# Designing a nanobody against an archaeal MoaD/ThiS family protein

The target is a MoaD/ThiS family protein from Archaea.

Target sequence: MDLFIQKFNQSLFYYSIGFMRIKVALYPEKNNSDLKIKSENATVLDVLTKLNIKPDTVIVMRDSKPIPVDDNINDGDKLKIIKVASGG

Starting nanobody, numbered sequentially along the chain: QVQLVESGGGLVQAGDSLRLSCAASGLTVSNYIMGWFRQAPGREREFVASIVSEDVELYGTDSVKGRFAISRDNAKNTMYLQMNSLKPEDTAVYYCAASKSGPWESDFDYWGQGTQVTVSS

Co-folded model of the target and the binder:
Amino acid sequence: MDLFIQKFNQSLFYYSIGFMRIKVALYPEKNNSDLKIKSENATVLDVLTKLNIKPDTVIVMRDSKPIPVDDNINDGDKLKIIKVASGG
Amino acid sequence: QVQLVESGGGLVQAGDSLRLSCAASGLTVSNYIMGWFRQAPGREREFVASIVSEDVELYGTDSVKGRFAISRDNAKNTMYLQMNSLKPEDTAVYYCAASKSGPWESDFDYWGQGTQVTVSS
């Protein structure tokens, strides 16, 4: 029913069915996003693709450590995506 | 030729709401990363919000994220910024912009001329 869907469109429960939720922060601009990612086989590269970011232009960090783009992501992850100088 | 035209700015009181519009021509808003930036006098231009894709939105600060909402209407080829609970520190010229490549400010190649928002206390 439309009323039921409206209530769940405003709740995290409906958005989390079949998805994981992560937080990303883009630097140096300090842009933030909550992302929904399909839960199976999701990687850092999938996050970069959703953000339209070329993987060779950034360093991705989790828990203050750089991680590779083929690393898996988990529900609740907080990623920092840091733009690197391209030599330009 | 690409043209982005902002509208909806004005003088309002603290606590008020405003909705800014960015009408696009020469590009299709659903094919671009669309964004809002603002610049207060004597300050550097700062990022406000962007739509990277149908379900990816970025916001510049947590305060903006809780009060501002970006959206677009693909049928009207228009982007919006809903600004609620406005504060005097939101006073700035607001610019819409478009990027064909990435979400970084330097990736935005097309810019509107801006619309003034002034929030009095």

Every structure and binding effect described here is computed, and none has been measured.

## The CDR loops

Is binding preserved, improved or reduced following D55E+S101D+E105L?

Prediction: Roughly preserved, so the starting nanobody remains the working design. In CDR2, Glu55 keeps the salt bridge that Asp55 makes with target Lys50. In CDR3, Asp101 adds one with target Lys54, while Leu105 removes a negative charge beside target Glu29 and rests against it. The charges look better matched, but the contacts don't explain why no gain follows.

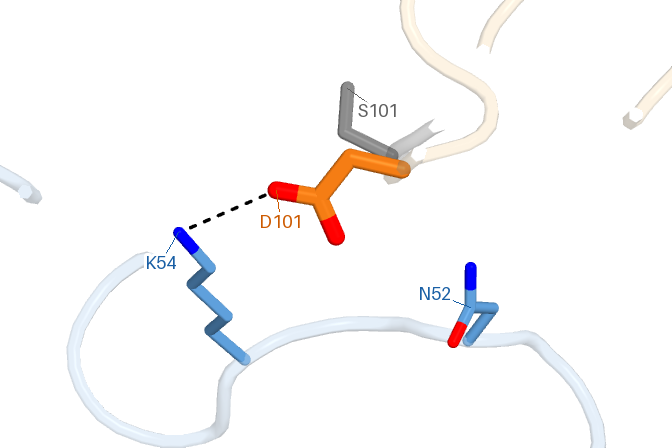
S101D near target Asn52 and Lys54, with the old side chain in gray, the new one in orange and target residues in blue. These views use one predicted model apiece and draw its polar contacts as dashes; the description keeps to bonds found in a majority of the models.

Suppose we swap in E57S+Y59E+W104I. Would that be an upgrade?

Prediction: No, a large downgrade, with no reliable placement on the target. In the working design, the backbones of Glu57 and Tyr59 hydrogen-bond to target Ser33 and Asn32. Binder Trp104 lies against target Leu26, Tyr27, Glu29 and Lys83. Isoleucine could hardly cover that much surface, though the other mutations may share the blame.

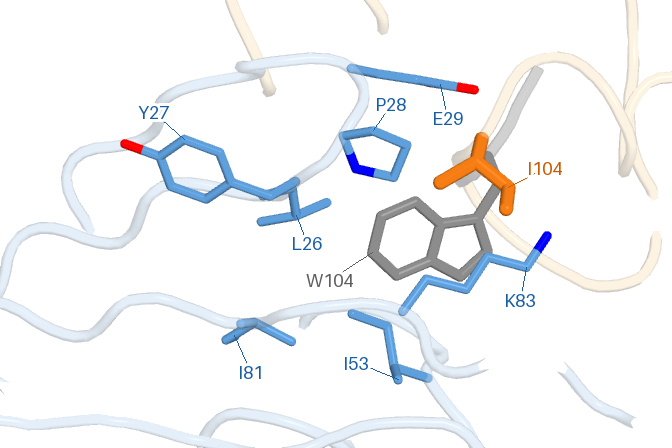
W104I laid onto the earlier pose, near target residues including Leu26, Tyr27, Glu29 and Lys83.

With I33V+E57D+L58N, does the binder hold onto the target any differently?

Prediction: Yes, it holds far less well, and its position becomes uncertain. The mutations shorten Ile33, which touches target Asn52, and Glu57, whose backbone bonds to target Ser33. They also put a polar amide where Leu58 meets target Asn31 and Ser33. Lost nonpolar contact is a plausible cause, but no mutation is isolated.

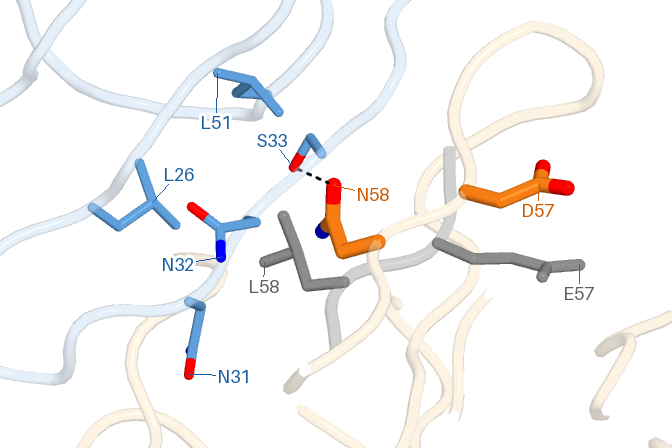
L58N and E57D near target Leu26, Asn31, Asn32, Ser33 and Leu51.

## Position 102 in CDR3

Does G102N favor or disfavor binding?

Prediction: It disfavors binding. Binder Gly102 only grazes target Asn52, and asparagine does no more. Meanwhile, binder Ile33 loses its contact with that same target residue.

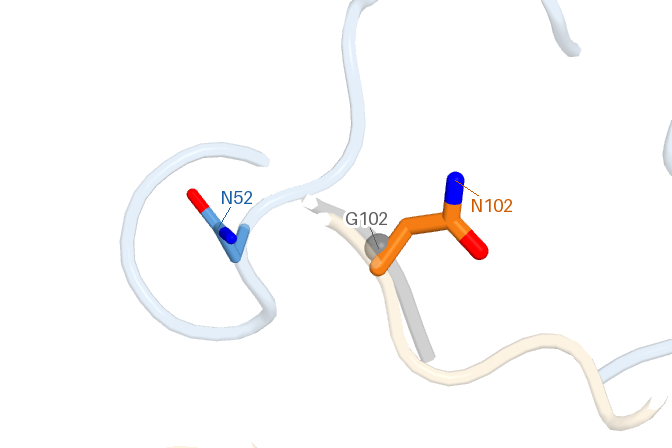
G102N beside target Asn52.

After G102L, does the binder attach better than before?

Prediction: No, it attaches less well. Leucine brushes target Asn52, Ile53 and Lys83, and the pose moves. Binder Leu58 and Trp104 gain contacts, but Ile33 leaves target Asn52, Asp55 loses its salt bridge to target Lys50, and Glu57 loses its bond to target Ser33. With both a polar and a nonpolar replacement faring worse, the loop may need glycine's small size or backbone freedom.

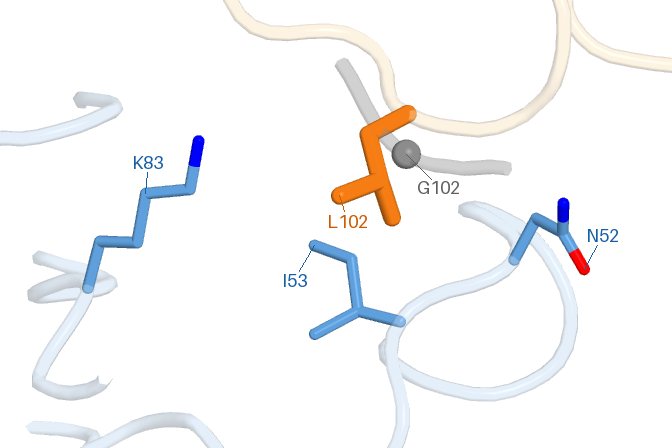
G102L near target Asn52, Ile53 and Lys83.

## CDR2, CDR3 and the target's strands

Is V52A a favorable change for binding?

Prediction: Yes, favorable, and it becomes the working design. Valine in this CDR2 position rests on target Leu51, while the smaller alanine sits lightly by target Lys50 and Leu51. The binder shifts, forming backbone-to-backbone hydrogen bonds from Glu57 to target Lys36 and from Tyr59 to target Asp34. Binder Leu58 moves onto target Leu35. This strand-like pairing may outweigh the contacts lost at target Asn31 and Ser33.

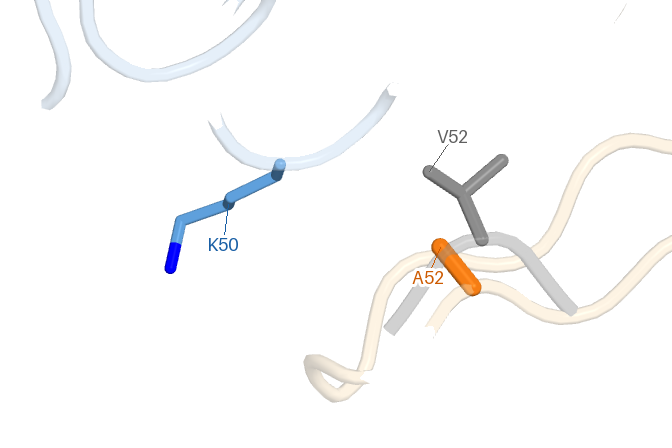
V52A near target Lys50, with the old binder laid onto the new pose.

Does S101L+G102L+W104G preserve, improve or reduce binding?

Prediction: It greatly reduces binding, leaving no trustworthy pose. In the working design, Trp104 covers a patch that includes target Leu26, Tyr27, Ile53, Val58 and Ile81, and hydrogen-bonds to the Tyr27 backbone. Glycine offers no side chain to bury there. Binder Ser101 and Gly102 only skim the target, and leucine at 102 has already fared poorly alone, so several causes are possible.

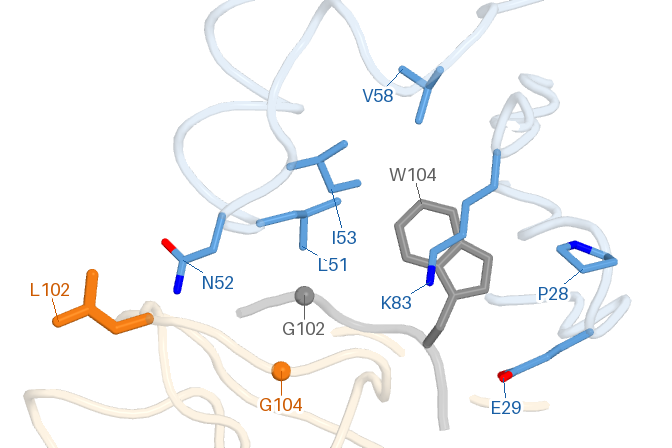
W104G and G102L laid onto the earlier pose, near target residues including Glu29, Asn52, Ile53, Val58 and Lys83.

Would swapping in Y59R be an upgrade?

Prediction: No, a downgrade. Binder Tyr59 pairs its backbone with target Asp34, whereas arginine makes only glancing contact with target Asn32 and Ser33. Binder Trp104 also loses its packing against target Tyr27. In this setting the new positive charge finds no salt bridge to offset those losses.

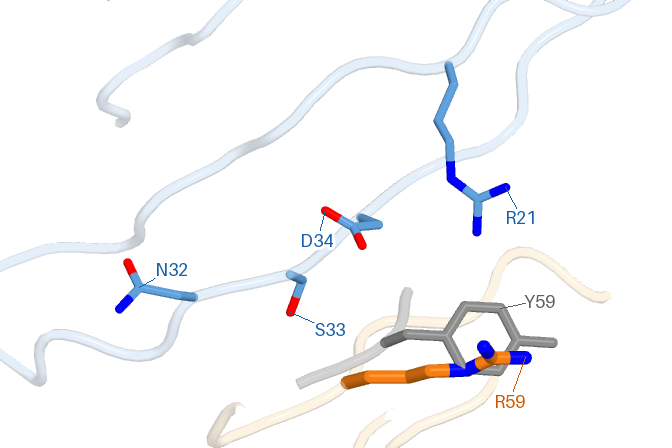
Y59R near target Arg21, Asn32, Ser33 and Asp34.

Does I33T+L58Y+S106D change the binder's hold?

Prediction: Yes, it loosens greatly, and no dependable complex emerges. In the working design, Ile33 touches target Leu51 and Asn52, Leu58 nestles against target Ser33, Leu35 and Leu51, and Ser106 hydrogen-bonds to target Glu29. Threonine is less hydrophobic, tyrosine may crowd its site, and aspartate could repel that glutamate. Any of these might contribute.

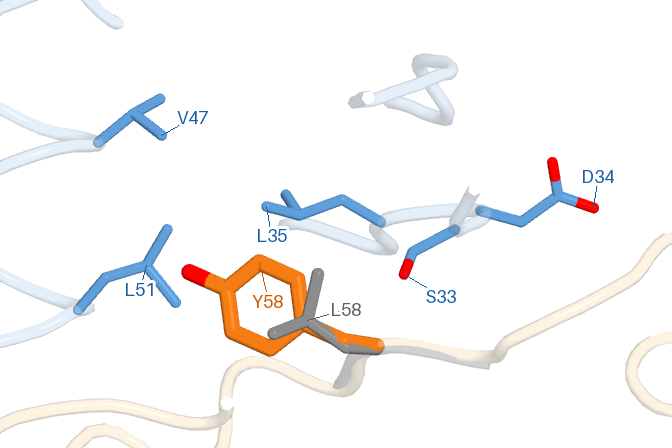
L58Y laid onto the earlier pose, near target Ser33, Asp34, Leu35, Val47 and Leu51.

Does E105N work for or against binding?

Prediction: It works for binding, and joins V52A in the working design. Binder Glu105 makes a backbone hydrogen bond to target Glu29 but brings a like charge close to it. Asparagine keeps the bond, removes the charge and adds a hydrogen bond to target Asn31. Binder Glu57 also settles against target Lys36. Since the earlier design containing Leu105 gained nothing overall, the new hydrogen bond may matter beyond charge relief.

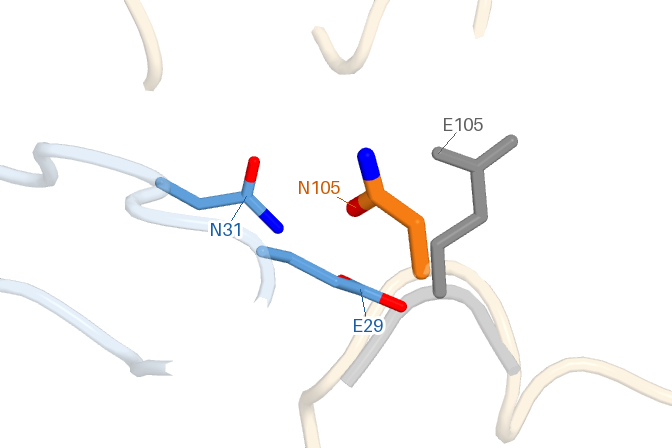
E105N beside target Glu29 and Asn31.

Does the binder attach better after A52I+Y59R+D107E?

Prediction: Yes, it attaches better, and all these mutations are carried forward. Ile52 keeps the contact with target Leu51, and the pose shifts. Arg59 now pairs its backbone with target Asn32 and forms a salt bridge with target Asp34. Binder Glu57 returns from target Lys36 to Ser33, Phe47 regains target Asn31, and Leu58 trades target Leu35 for Leu26. Glu107 gives up the salt bridge Asp107 made with target Lys83.

Y59R alone was predicted to hurt, so arginine's value seems to depend on its neighbors or the pose. No single mutation can take the credit.

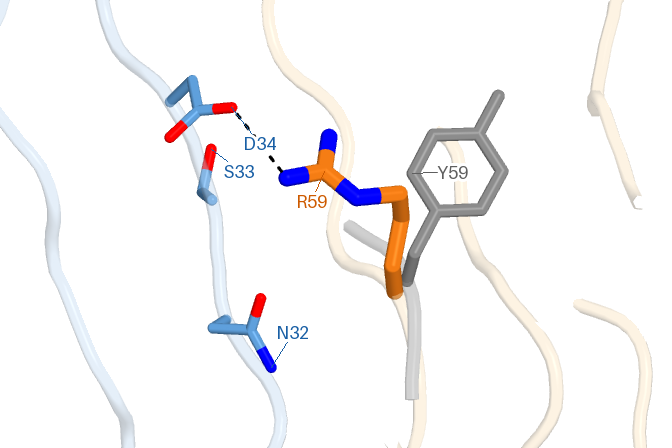
Y59R near target Asn32, Ser33 and Asp34, with the old binder laid onto the new pose.

Is I52T+L58Y+G102K a favorable change?

Prediction: No, strongly unfavorable, with no convincing way to dock. Threonine puts a hydroxyl where Ile52 meets target Leu51. Tyrosine enlarges Leu58, which fits against target Leu26, Asn31 and Asn32, and lysine replaces the glycine beside target Asn52. Both designs containing L58Y fare badly, though neither isolates it.

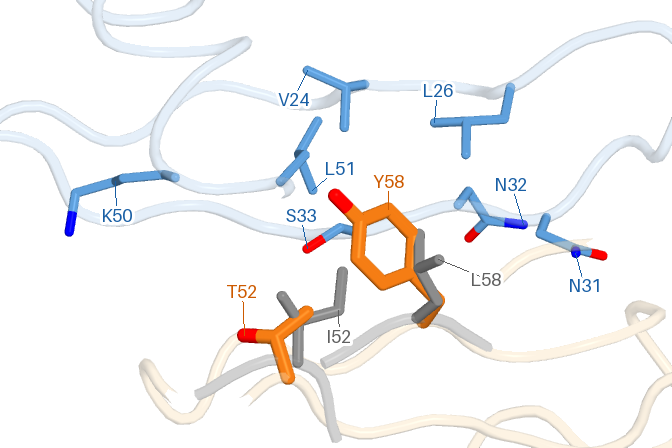
L58Y and I52T laid onto the earlier pose, near target residues including Leu26, Asn31, Asn32 and Leu51.

## Along CDR3

Is binding preserved, improved or reduced by F108Y?

Prediction: About preserved, and the working design keeps Phe108. Neither ring makes lasting contact with the target, so the added hydroxyl probably has little to act on.

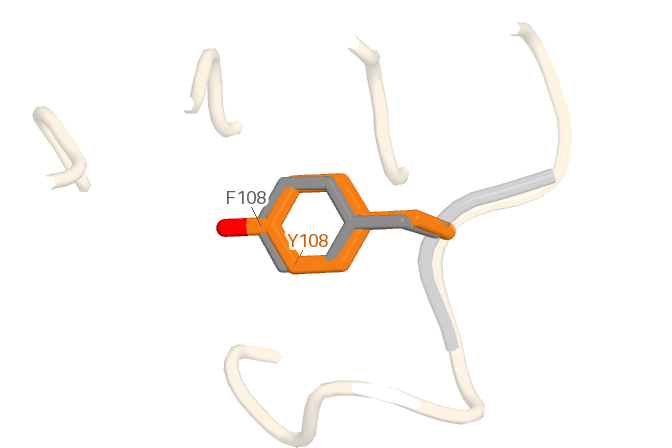
F108Y, with no target residue close enough to be drawn.

Suppose we try P103H. Is that an upgrade?

Prediction: No, a large downgrade, and the binder cannot be placed with confidence. Binder Pro103 sits against target Ile53, a nonpolar partner that suits its ring. Histidine is larger and more polar, and it also removes a backbone constraint that may position the neighboring Trp104.

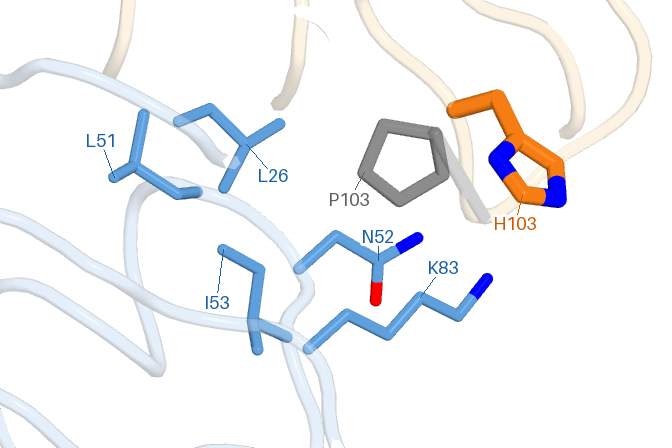
P103H laid out near target Leu26, Leu51, Asn52, Ile53 and Lys83.

## Positions 52 and 59 in CDR2

Does I52M alter how the binder holds on?

Prediction: Yes, it holds far less well. Isoleucine touches target Leu51, while methionine reaches target Lys50 and Asn52 too. The pose moves, and binder Asp55 and Leu58 find new partners, but Ile33, Phe47 and Val56 lose target Asn52, Asn31 and Leu35, respectively. The longer side chain may push the binder out of position despite touching more of the target.

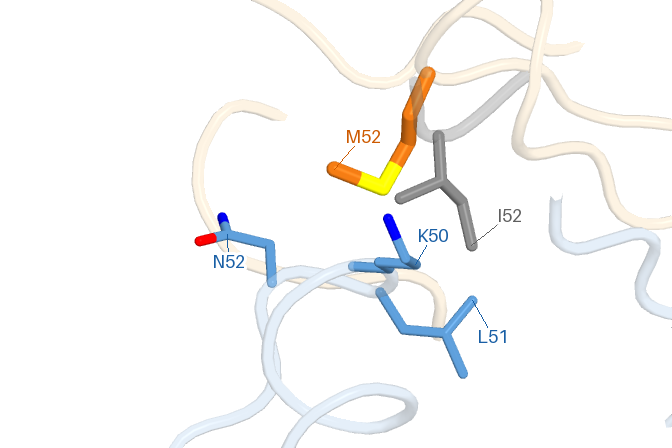
I52M near target Lys50, Leu51 and Asn52, with the old binder laid onto the new pose.

Does R59T favor or disfavor binding?

Prediction: It strongly disfavors binding. Threonine cannot make the salt bridge to target Asp34, and its backbone pairs with that residue instead of target Asn32. Binder Asp55 and Glu57 gain backbone bonds to target Lys38 and Lys36, but Ile33, Val56 and Glu57 lose their earlier contacts. Similar pairing accompanied the predicted gain from V52A, so backbone bonds alone evidently don't decide the outcome.

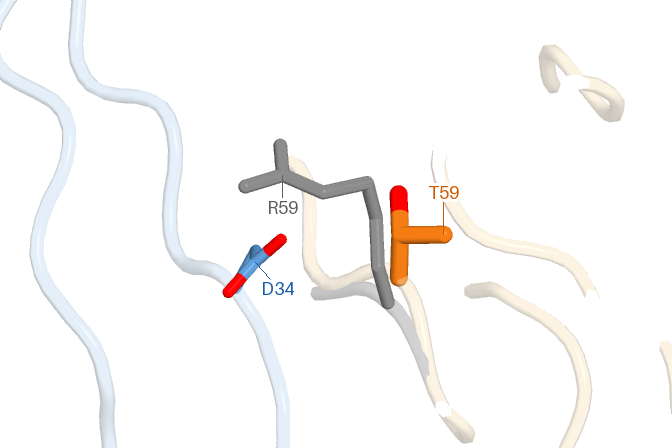
R59T beside target Asp34, with the old binder laid onto the new pose.

## The loops facing target Asn52 and Glu29

After I33V+G102R+S106R, does the binder attach any better?

Prediction: No, it attaches much less well. Neither Val33 nor Arg102 keeps a stable contact, where their predecessors met target Asn52. Arg106 bonds to target Asn32 and Ser33, replacing the hydrogen bond from Ser106 to target Lys83, a residue that could repel arginine. The shifted pose gives binder Asp55 a salt bridge to target Lys50 but costs contacts at Phe47, Val56 and Glu57.

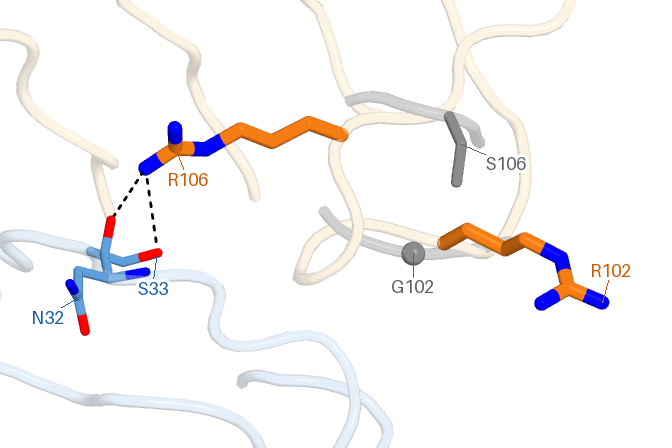
S106R and G102R with target Asn32 and Ser33, the old binder laid onto the new pose.

Would I52F+G102S+P103H be favorable for binding?

Prediction: No, highly unfavorable, with no settled pose. P103H did as much alone and could account for the result. A bulky phenylalanine against target Leu51, or a serine replacing the glycine near target Asn52, may add to the damage.

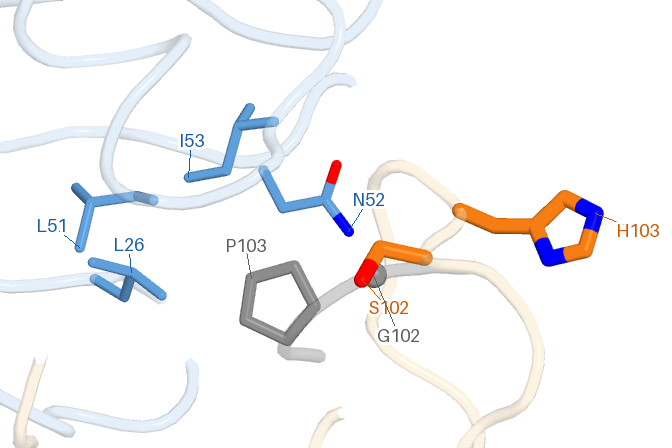
P103H and G102S laid onto the earlier pose, near target Leu26, Leu51, Asn52 and Ile53.

Following N105Y, is binding preserved, improved or reduced?

Prediction: Reduced. Tyrosine keeps the backbone bond to target Glu29 but loses asparagine's packing against it and the hydrogen bond to target Asn31. Binder Leu58 also parts from target Asn32. The ring seems a poor substitute for a short amide at this polar spot.

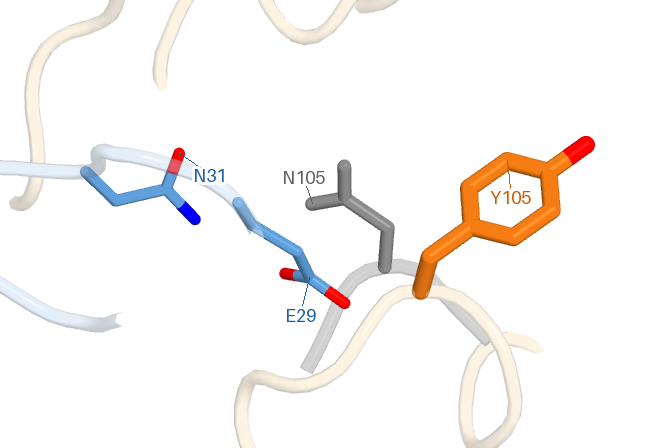
N105Y beside target Glu29 and Asn31.

## What this target wants

The best design overall carries V52I+Y59R+E105N+D107E relative to the start. It is predicted to bind far better, with a confidently modelled interface.

Final sequence: QVQLVESGGGLVQAGDSLRLSCAASGLTVSNYIMGWFRQAPGREREFVASIISEDVELRGTDSVKGRFAISRDNAKNTMYLQMNSLKPEDTAVYYCAASKSGPWNSEFDYWGQGTQVTVSS

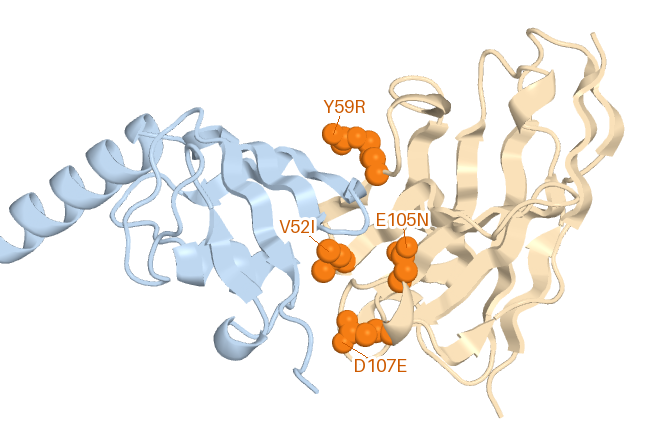
The whole final complex, with the target in pale blue, the binder in pale orange and side chains that differ from the start as orange spheres.

In CDR3, the predictions favor glycine at 102, proline at 103 against target Ile53, and a short neutral amide at 105 by target Glu29 and Asn31. The best design also keeps the broad Trp104 ring against target Leu26, Glu29 and Lys83, and the Ser106 hydrogen bond to Lys83, although neither was changed alone.

In CDR2, they favor a compact nonpolar residue at 52 facing target Leu51. Alongside Ile52, they favor Arg59 reaching target Asp34. Binder Val56, Leu58 and the Glu57 backbone line the target's strands, with CDR1 Ile33 on target Asn52 and framework Phe47 on target Asn31.

The predictions argue against methionine at 52, threonine at 59, added side chains at 102, histidine at 103, and glutamate or tyrosine at 105. Shrinking Trp104 or replacing Ile33 or Leu58 also looks risky, on evidence from combined mutations only. Above all, the predictions favor new contacts that fit the whole pose, since a local gain can cost more elsewhere.